Target, a MarR family transcriptional regulator from Alphaproteobacteria: MEEIAAFGVLGNRLGLQLHYADVRVMAGLSARLAPLGVTPARATAIVYIGLHPGCDQTTLGRALGVNRASTVKAVDEMEALGAIERRPGRDRRTNALHLTAAGEALRARIEQETAVHDQEAFAALTAAERDQLSLLLAKLR

Starting nanobody, numbered sequentially along the chain: QLQLVESGGGLVQAGGSMRLSCAASRNIEFYAVGWHRQAPGKQRELVAKIFITYIKYADSVKGRFTISRDNTKNTVYLQMNSLKVEDTAVYYCAAELLAEMEIYWGQGTQVTVSS

Backbone model:
């Protein structure tokens, strides 16, 4: 792994520093979730549906920040696996998304593994530094 | 990669019972694991699938077949009761993960139901 200082002036830009930290954190998350058979994107979708039972695909796609085609593909895959089910929504052309019992079990395990990952990925920070990082990141969104 | 080995097939008289086993080379807790069958001259069809607590059966086997698994042995079972001649087929174990696009298949085991 190259040191960020190898990029000269660019290495001092916070955007590059944030990007490399994100790449490292997300690689660790992917590795931790792989035994559960989910990517970070699919894990996020499963957790979101569990927190928002009855949401439709449009709402899910907006929450995840992904396009319609990717959202449809994700929903189809999760339904085929048995992790979610579609129920009739209020509109004729919309479906309400719900986790199955298997999907809830998978969600519980995802939440457990992401908590462990978060502690590991940010272990170099004190609790106070983690709180401050959270506040600073909130200012950027 | 993941290897699947079926066992338990053979010859059985109509009305009889048989249990198939699918042993996996590693942990399959979060795999969707299923049994498919292919009769002579027909397309392969899903018979039963299990994913954690989610279970699905083909209509033709509901009430007669039971899928189960033992994660400590990395094994999935298909209990087949009240067998009919129409159940004669090669039975294949298949496993997949949500994140993977590839399905892992066993080599198949022959089930023959005689009248």
């Amino acid at each position: 792994m190259e040191e960020i200082a190898a990029f000269g002036v660019l290495g001092n830009r916070l955007g590059l520093q944030l990007h490399y930290a994100d790449v490292r954190v997300m690689a660790g998350l992917s590795a931790r979730l792989a035994p559960l058979g989910v990517t970070p994107a699919r894990a996020t979708a499963i957790v979101y549906i569990g927190l928002h039972p009855g949401c439709d695909q449009t709402t899910l796609g907006r929450a995840l920040g992904v396009n319609r085609a990717s959202t449809v593909k994700a929903v189809d895959e999760m339904e085929a696996l048995g992790a979610i089910e579609r129920r009739p929504g209020r509109d004729r052309r919309t479906n309400a998304l719900h986790l199955t019992a298997a999907g809830e079990a998978l969600r519980a395990r995802i939440e457990q593994e992401t908590a462990v990952h978060d502690q590991e990925a940010f272990a170099a920070l004190t609790a106070a530094e983690r709180d401050q990082l959270s506040l600073l990141l909130a200012k950027l969104r | 990669q993941l290897q699947l080995v079926e066992s338990g097939g053979g010859l059985v008289q109509a009305g009889g019972s048989m249990r198939l086993s699918c042993a996996a080379s590693r942990n399959i807790e979060f795999y969707a694991v299923g049994w498919h069958r292919q009769a002579p001259g027909k397309q392969r069809e899903l018979v039963a699938k299990i994913f954690i607590t989610y279970i699905k059966y083909a209509d033709s086997v509901k009430g007669r077949f039971t899928i189960s698994r033992d994660n400590t042995k990395n094994t999935v079972y298909l209990q087949m009761n009240s067998l009919k001649v129409e159940d004669t087929a090669v039975y294949y174990c298949a496993a997949e993960l949500l994140a993977e696009m590839e399905i892992y298949w066993g080599q198949g085991t022959q089930v023959t139901v005689s009248s």

All structures and binding effects described here were predicted by computation, and none was measured.

## Positions 30 and 96

Changing the binder's phenylalanine 30 to tyrosine and glutamate 96 to lysine was expected to help. In CDR1, Phe30 had rested against target Leu36, Leu106 and Arg109. Tyr30 stayed on the leucines and formed a hydrogen bond to Arg109. Residue 96, in CDR3, only grazed target Leu81 before and after. Neither change could be credited alone, and both were carried forward in the template, the best design so far.

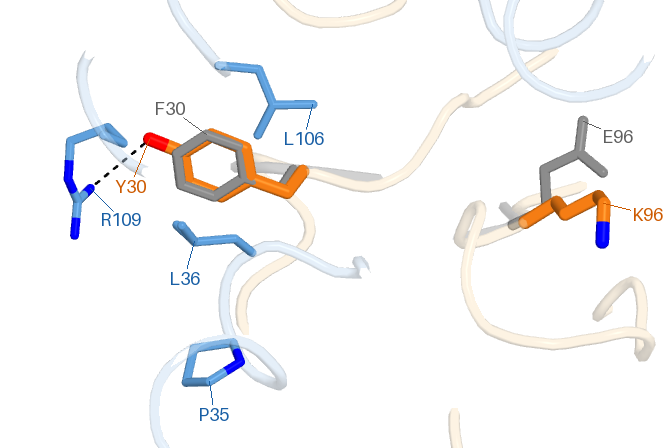
Phenylalanine 30 to tyrosine and glutamate 96 to lysine, with old side chains in gray, new ones in orange, and target Leu36, Leu106 and Arg109 in blue. Here and below, any dashes link polar atoms that lie close in one sampled model; the discussion ignores those that don't recur across predictions.

## Positions 54 and 98

Tyrosine 54 to tryptophan with leucine 98 to lysine was expected to hurt badly. In the template, Tyr54 of CDR2 lay against target Gly82 and Thr100, while Leu98 of CDR3 sat among target Arg42, Glu77, Met78 and Leu81. The mutant could not be placed reliably on the target. A charge beside the nonpolar Met78 and Leu81 may have been costly, though the larger ring at 54 could also have contributed.

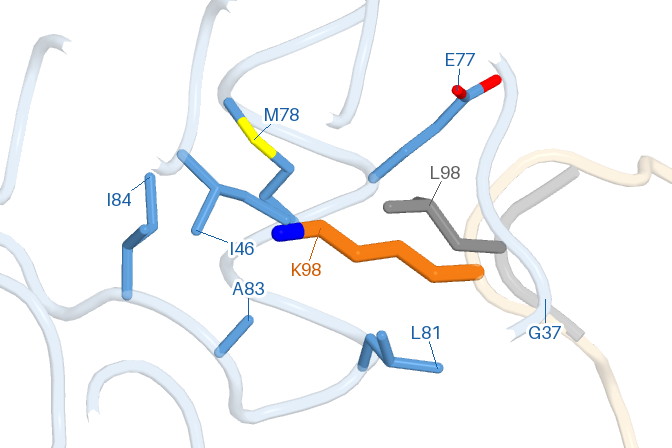
Leucine 98 to lysine, overlaid on the template's pose, with target Glu77, Met78 and Leu81.

## Positions 52 and 96

The mutant combining isoleucine 52 to leucine and lysine 96 to arginine was expected to hurt binding severely. Ile52 in CDR2 had touched target Ala102, and Lys96 had scarcely reached target Leu81. No dependable binding geometry emerged for the mutant, and those modest contacts did not explain so large a loss from conservative changes.

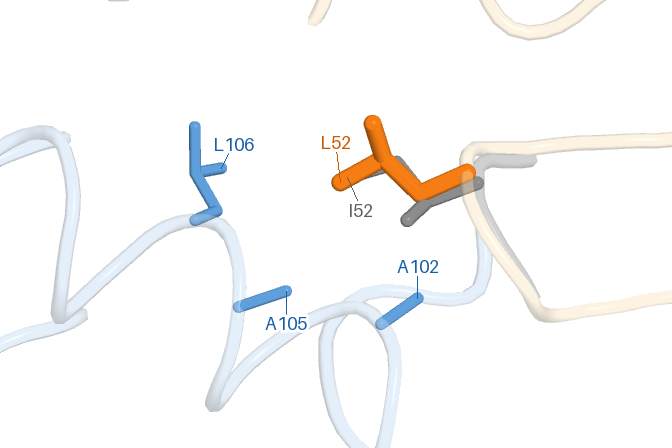
Isoleucine 52 to leucine, near target Ala102, Ala105 and Leu106.

## Position 99

On its own, alanine 99 to valine was expected to hurt greatly. Ala99 in CDR3 had lain against Val38 in a target loop, with its backbone hydrogen-bonded to that of target Gly37. With valine, the binder's placement became uncertain. Backbone pairing draws chains close together, so there was probably little room for a branched side chain.

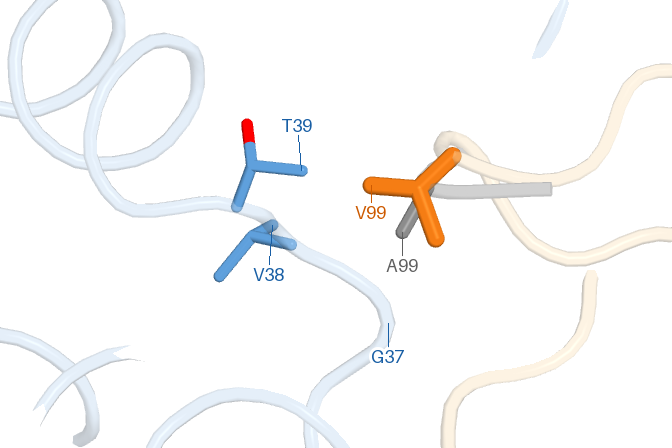
Alanine 99 to valine, beside target Gly37, Val38 and Thr39.

## Position 52

Changing isoleucine 52 to methionine was expected to hurt. Met52 kept the contact with target Ala102 and also reached Ala105 on the same helix, yet the added reach brought no net benefit. Isoleucine, which branches close to the backbone, may have suited this surface better than a long, flexible chain.

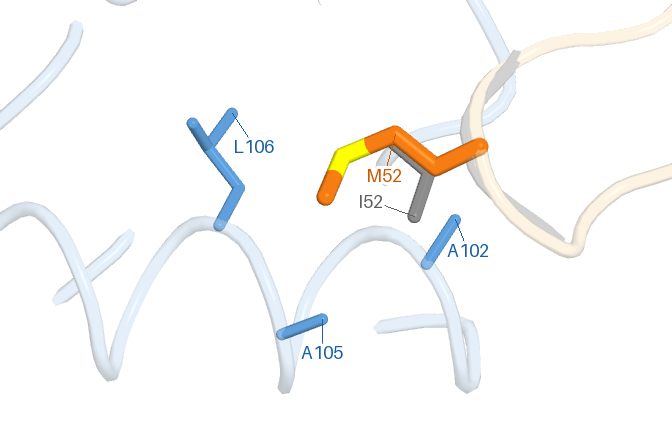
Isoleucine 52 to methionine, with target Ala102, Ala105 and Leu106.

## Position 51

Phenylalanine 51 to glycine was expected to hurt heavily. This CDR2 ring had covered target Leu81, Gly82, Ala83 and Ala102, bridging a helix end, the following loop and another helix. Without it, the model found no convincing complex. Glycine likely gave up that nonpolar packing and may also have loosened CDR2.

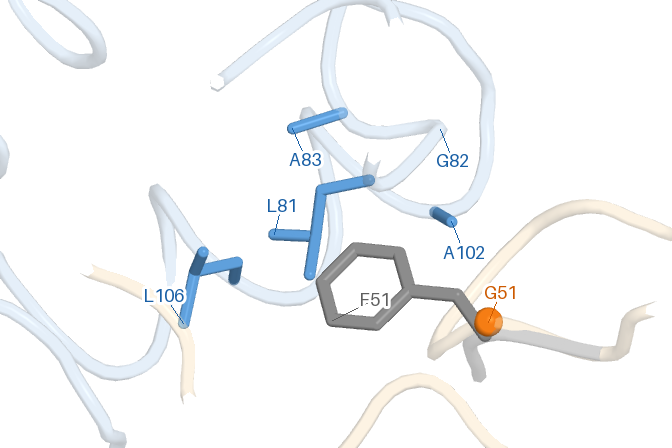
Phenylalanine 51 to glycine, overlaid on the template's pose, with target Leu81, Gly82, Ala83 and Ala102.

## Position 30

In CDR1, tyrosine 30 to arginine was expected to hurt sharply. Tyr30 had leaned on target Leu36 and Leu106 and hydrogen-bonded to Arg109, whereas the mutant gave no trustworthy arrangement. Arginine plausibly covered the leucines less well than a ring did, while bringing a positive charge close to that of Arg109.

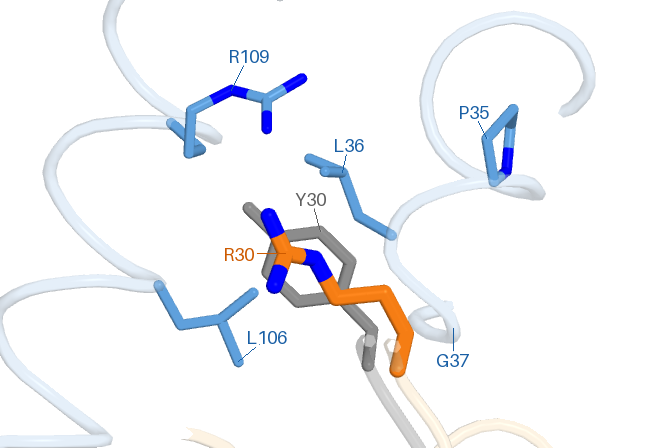
Tyrosine 30 to arginine, near target Leu36, Leu106 and Arg109.

## Positions 96 and 99

Together, lysine 96 to tryptophan and alanine 99 to tyrosine were expected to hurt a great deal. Lys96 had only brushed target Leu81, but Ala99 had fitted against target Gly37 and Val38. The new contacts could not be assigned with confidence. Crowding at 99 would agree with the valine result, although the tryptophan's share remained unknown.

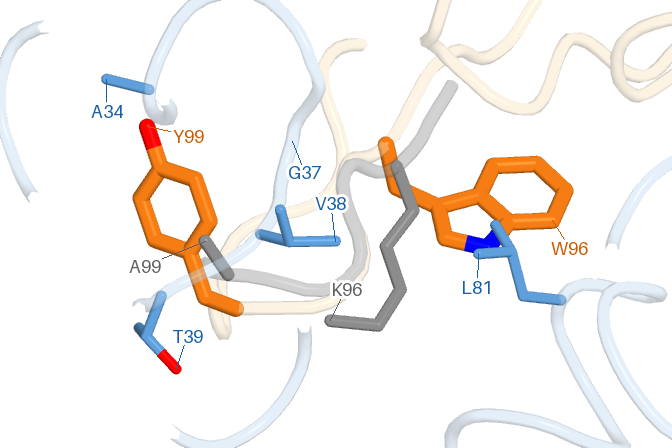
Lysine 96 to tryptophan and alanine 99 to tyrosine, with target Gly37, Val38 and Leu81.

## Positions 98 and 99

Pairing leucine 98 to valine with alanine 99 to glutamate was expected to hurt severely. Both template residues had made backbone hydrogen bonds to target Gly37, and the mutant had no well-defined position on the target. Valine may have been too short to reach target Met78 and Leu81, and glutamate may have been too large and polar beside Val38.

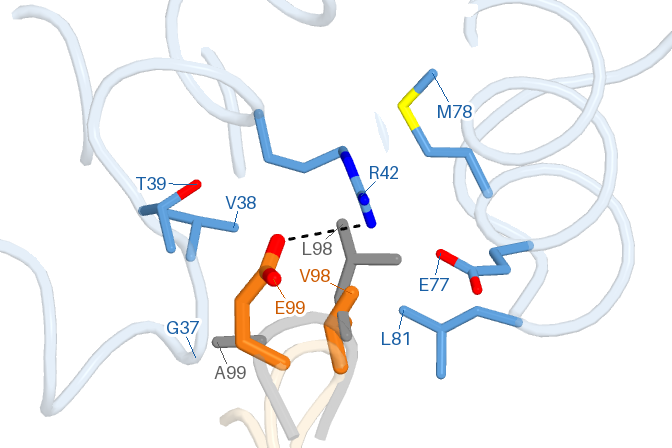
Leucine 98 to valine and alanine 99 to glutamate, with target Gly37, Val38, Met78 and Leu81.

## Positions 49 and 99

Lysine 49 to methionine plus alanine 99 to leucine was expected to hurt badly. Lys49 in CDR2 had donated a hydrogen bond to the backbone of target Ala80, which a methionine side chain cannot do. Leucine added bulk where Ala99 had met target Gly37 and Val38. The predicted complex was unreliable, and either change could have been responsible.

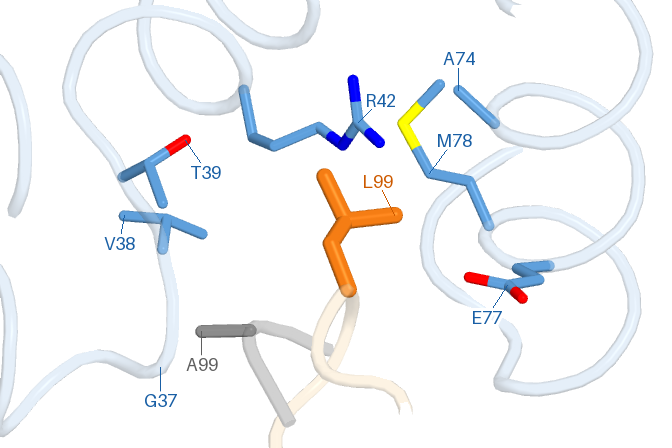
Alanine 99 to leucine, near target Gly37, Val38, Thr39 and Arg42.

## Position 53

The single change of threonine 53 to leucine was expected to hurt greatly. Thr53 in CDR2 had hydrogen-bonded to the backbone of target Ala102. Leu53 settled against target Ala101 and Ala102, but the bond was gone. Nonpolar contact was apparently a poor substitute for a small hydroxyl-bearing side chain here.

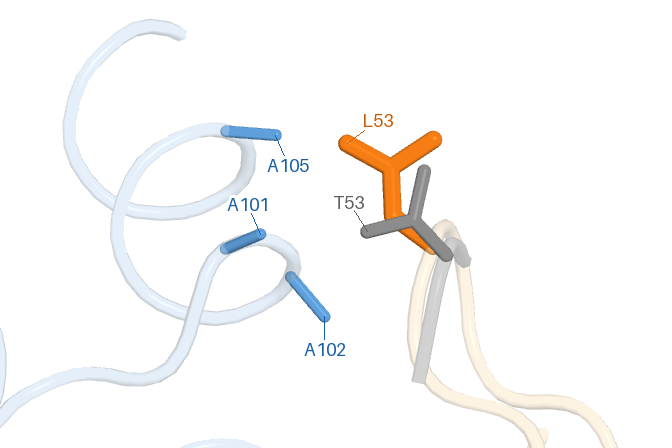
Threonine 53 to leucine, beside target Ala101, Ala102 and Ala105.

## Position 101

In CDR3, methionine 101 to glutamine was expected to help. Met101 had only skimmed target Lys73, and Gln101 made similarly faint contact with Lys73 and Glu77. A polar amide may have suited this charged edge better, though such light contacts did not establish a cause. Gln101 joined Tyr30 and Lys96 in the template.

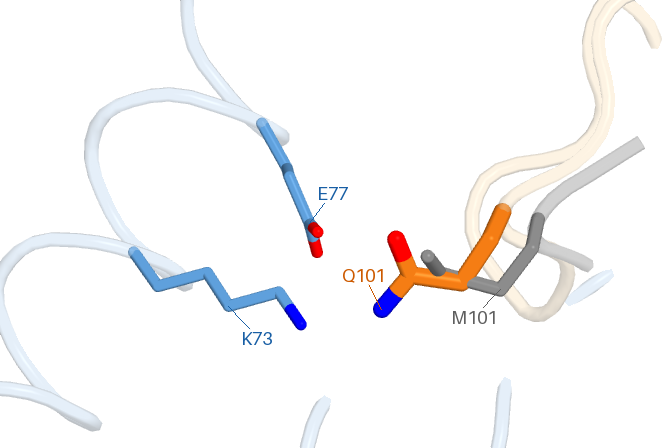
Methionine 101 to glutamine, with target Lys73 and Glu77.

## Positions 30 and 97

Together, tyrosine 30 to phenylalanine and leucine 97 to asparagine were expected to help greatly. The restored Phe30 traded the hydrogen bond to target Arg109 for packing against it and stayed on Leu36 and Leu106. Asn97 in CDR3 touched target Gly37 as leucine had, while the neighboring binder Leu98 gained contact with target Val38. CDR3 may have seated more closely, but the effects of the changes were not separated. This mutant became the template.

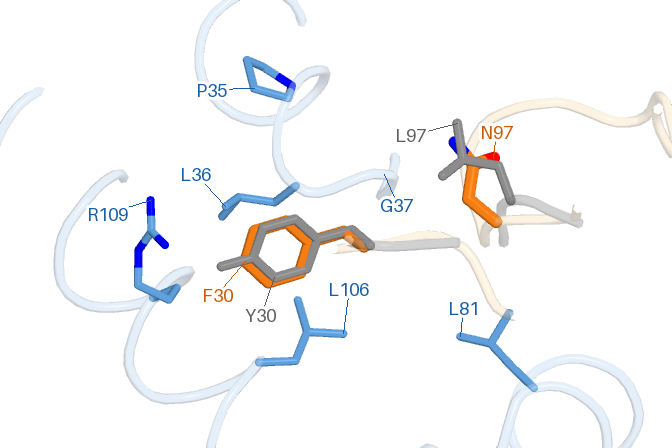
Tyrosine 30 to phenylalanine and leucine 97 to asparagine, with target Leu36, Gly37, Leu106 and Arg109.

## Position 98

Leucine 98 to phenylalanine was expected to hurt. Phe98 retained the backbone bond to target Gly37 and all of leucine's packing partners, and extended to target Ala83 and Leu106. Binder Lys96 also gained a salt bridge to target Glu77 and firmer contact with Leu81. These additions did not explain the loss, though the ring may have strained a site better sized for leucine. The template kept Leu98.

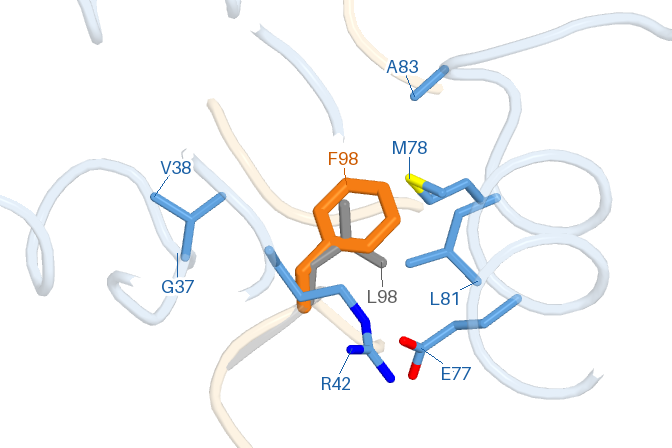
Leucine 98 to phenylalanine, among target Val38, Arg42, Glu77, Met78, Leu81 and Ala83.

## Position 97

Changing asparagine 97 to threonine was expected to hurt. Both residues lay against target Gly37, so the contacts offered no explanation. Asparagine may have supported a CDR3 backbone shape less accessible to threonine or the earlier leucine. Asn97 stayed in the template.

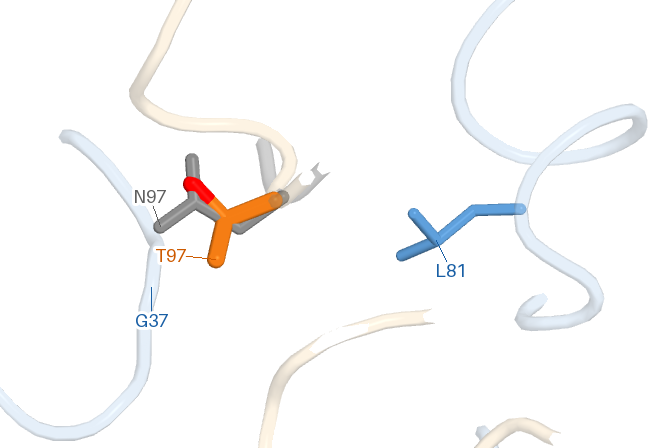
Asparagine 97 to threonine, near target Gly37 and Leu81.

## Resulting design

The best design overall differed from the start by glutamate 96 to lysine, leucine 97 to asparagine and methionine 101 to glutamine, with position 30 back at phenylalanine. In combination these changes were expected to help greatly, and the interface was predicted with confidence.

Final sequence: QLQLVESGGGLVQAGGSMRLSCAASRNIEFYAVGWHRQAPGKQRELVAKIFITYIKYADSVKGRFTISRDNTKNTVYLQMNSLKVEDTAVYYCAAKNLAEQEIYWGQGTQVTVSS

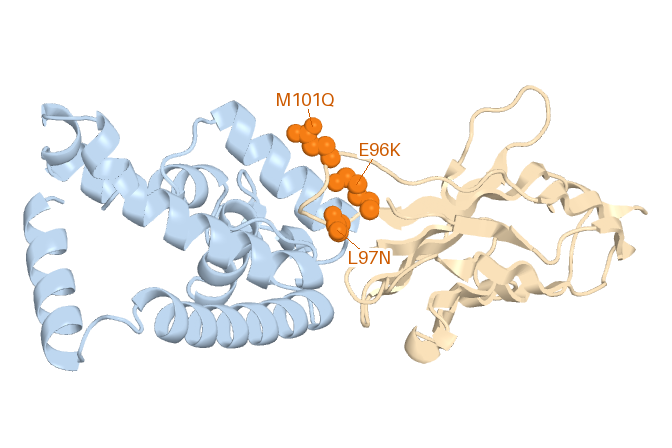
The whole final complex, with the target in pale blue, the binder in pale orange and the side chains that differ from the start as orange spheres.

## What the predictions favored

The predictions favored an aromatic ring at binder position 30, against target Leu36, Leu106 and Arg109, and another at 51, across target Leu81 to Ala83 and Ala102. Beside target Ala102 they preferred isoleucine at 52 and a hydrogen-bonding threonine at 53. Binder Lys49 bonded to target Ala80 and Tyr54 covered target Gly82 and Thr100, but neither was changed alone.

In CDR3, the favored arrangement paired the backbones of residues 98 and 99 with target Gly37, using leucine at 98 to reach Met78 and Leu81 and a small alanine at 99 against Val38. Polar residues were preferred nearby: glutamine at 101, asparagine at 97 and, less certainly, lysine at 96.

The predictions argued against arginine at 30, removal of the ring at 51, loss of the hydrogen bond at 53 and added bulk at 99. They also gave no reason to pursue contact for its own sake, since Met52 and Phe98 each touched more of the target and were still expected to hurt.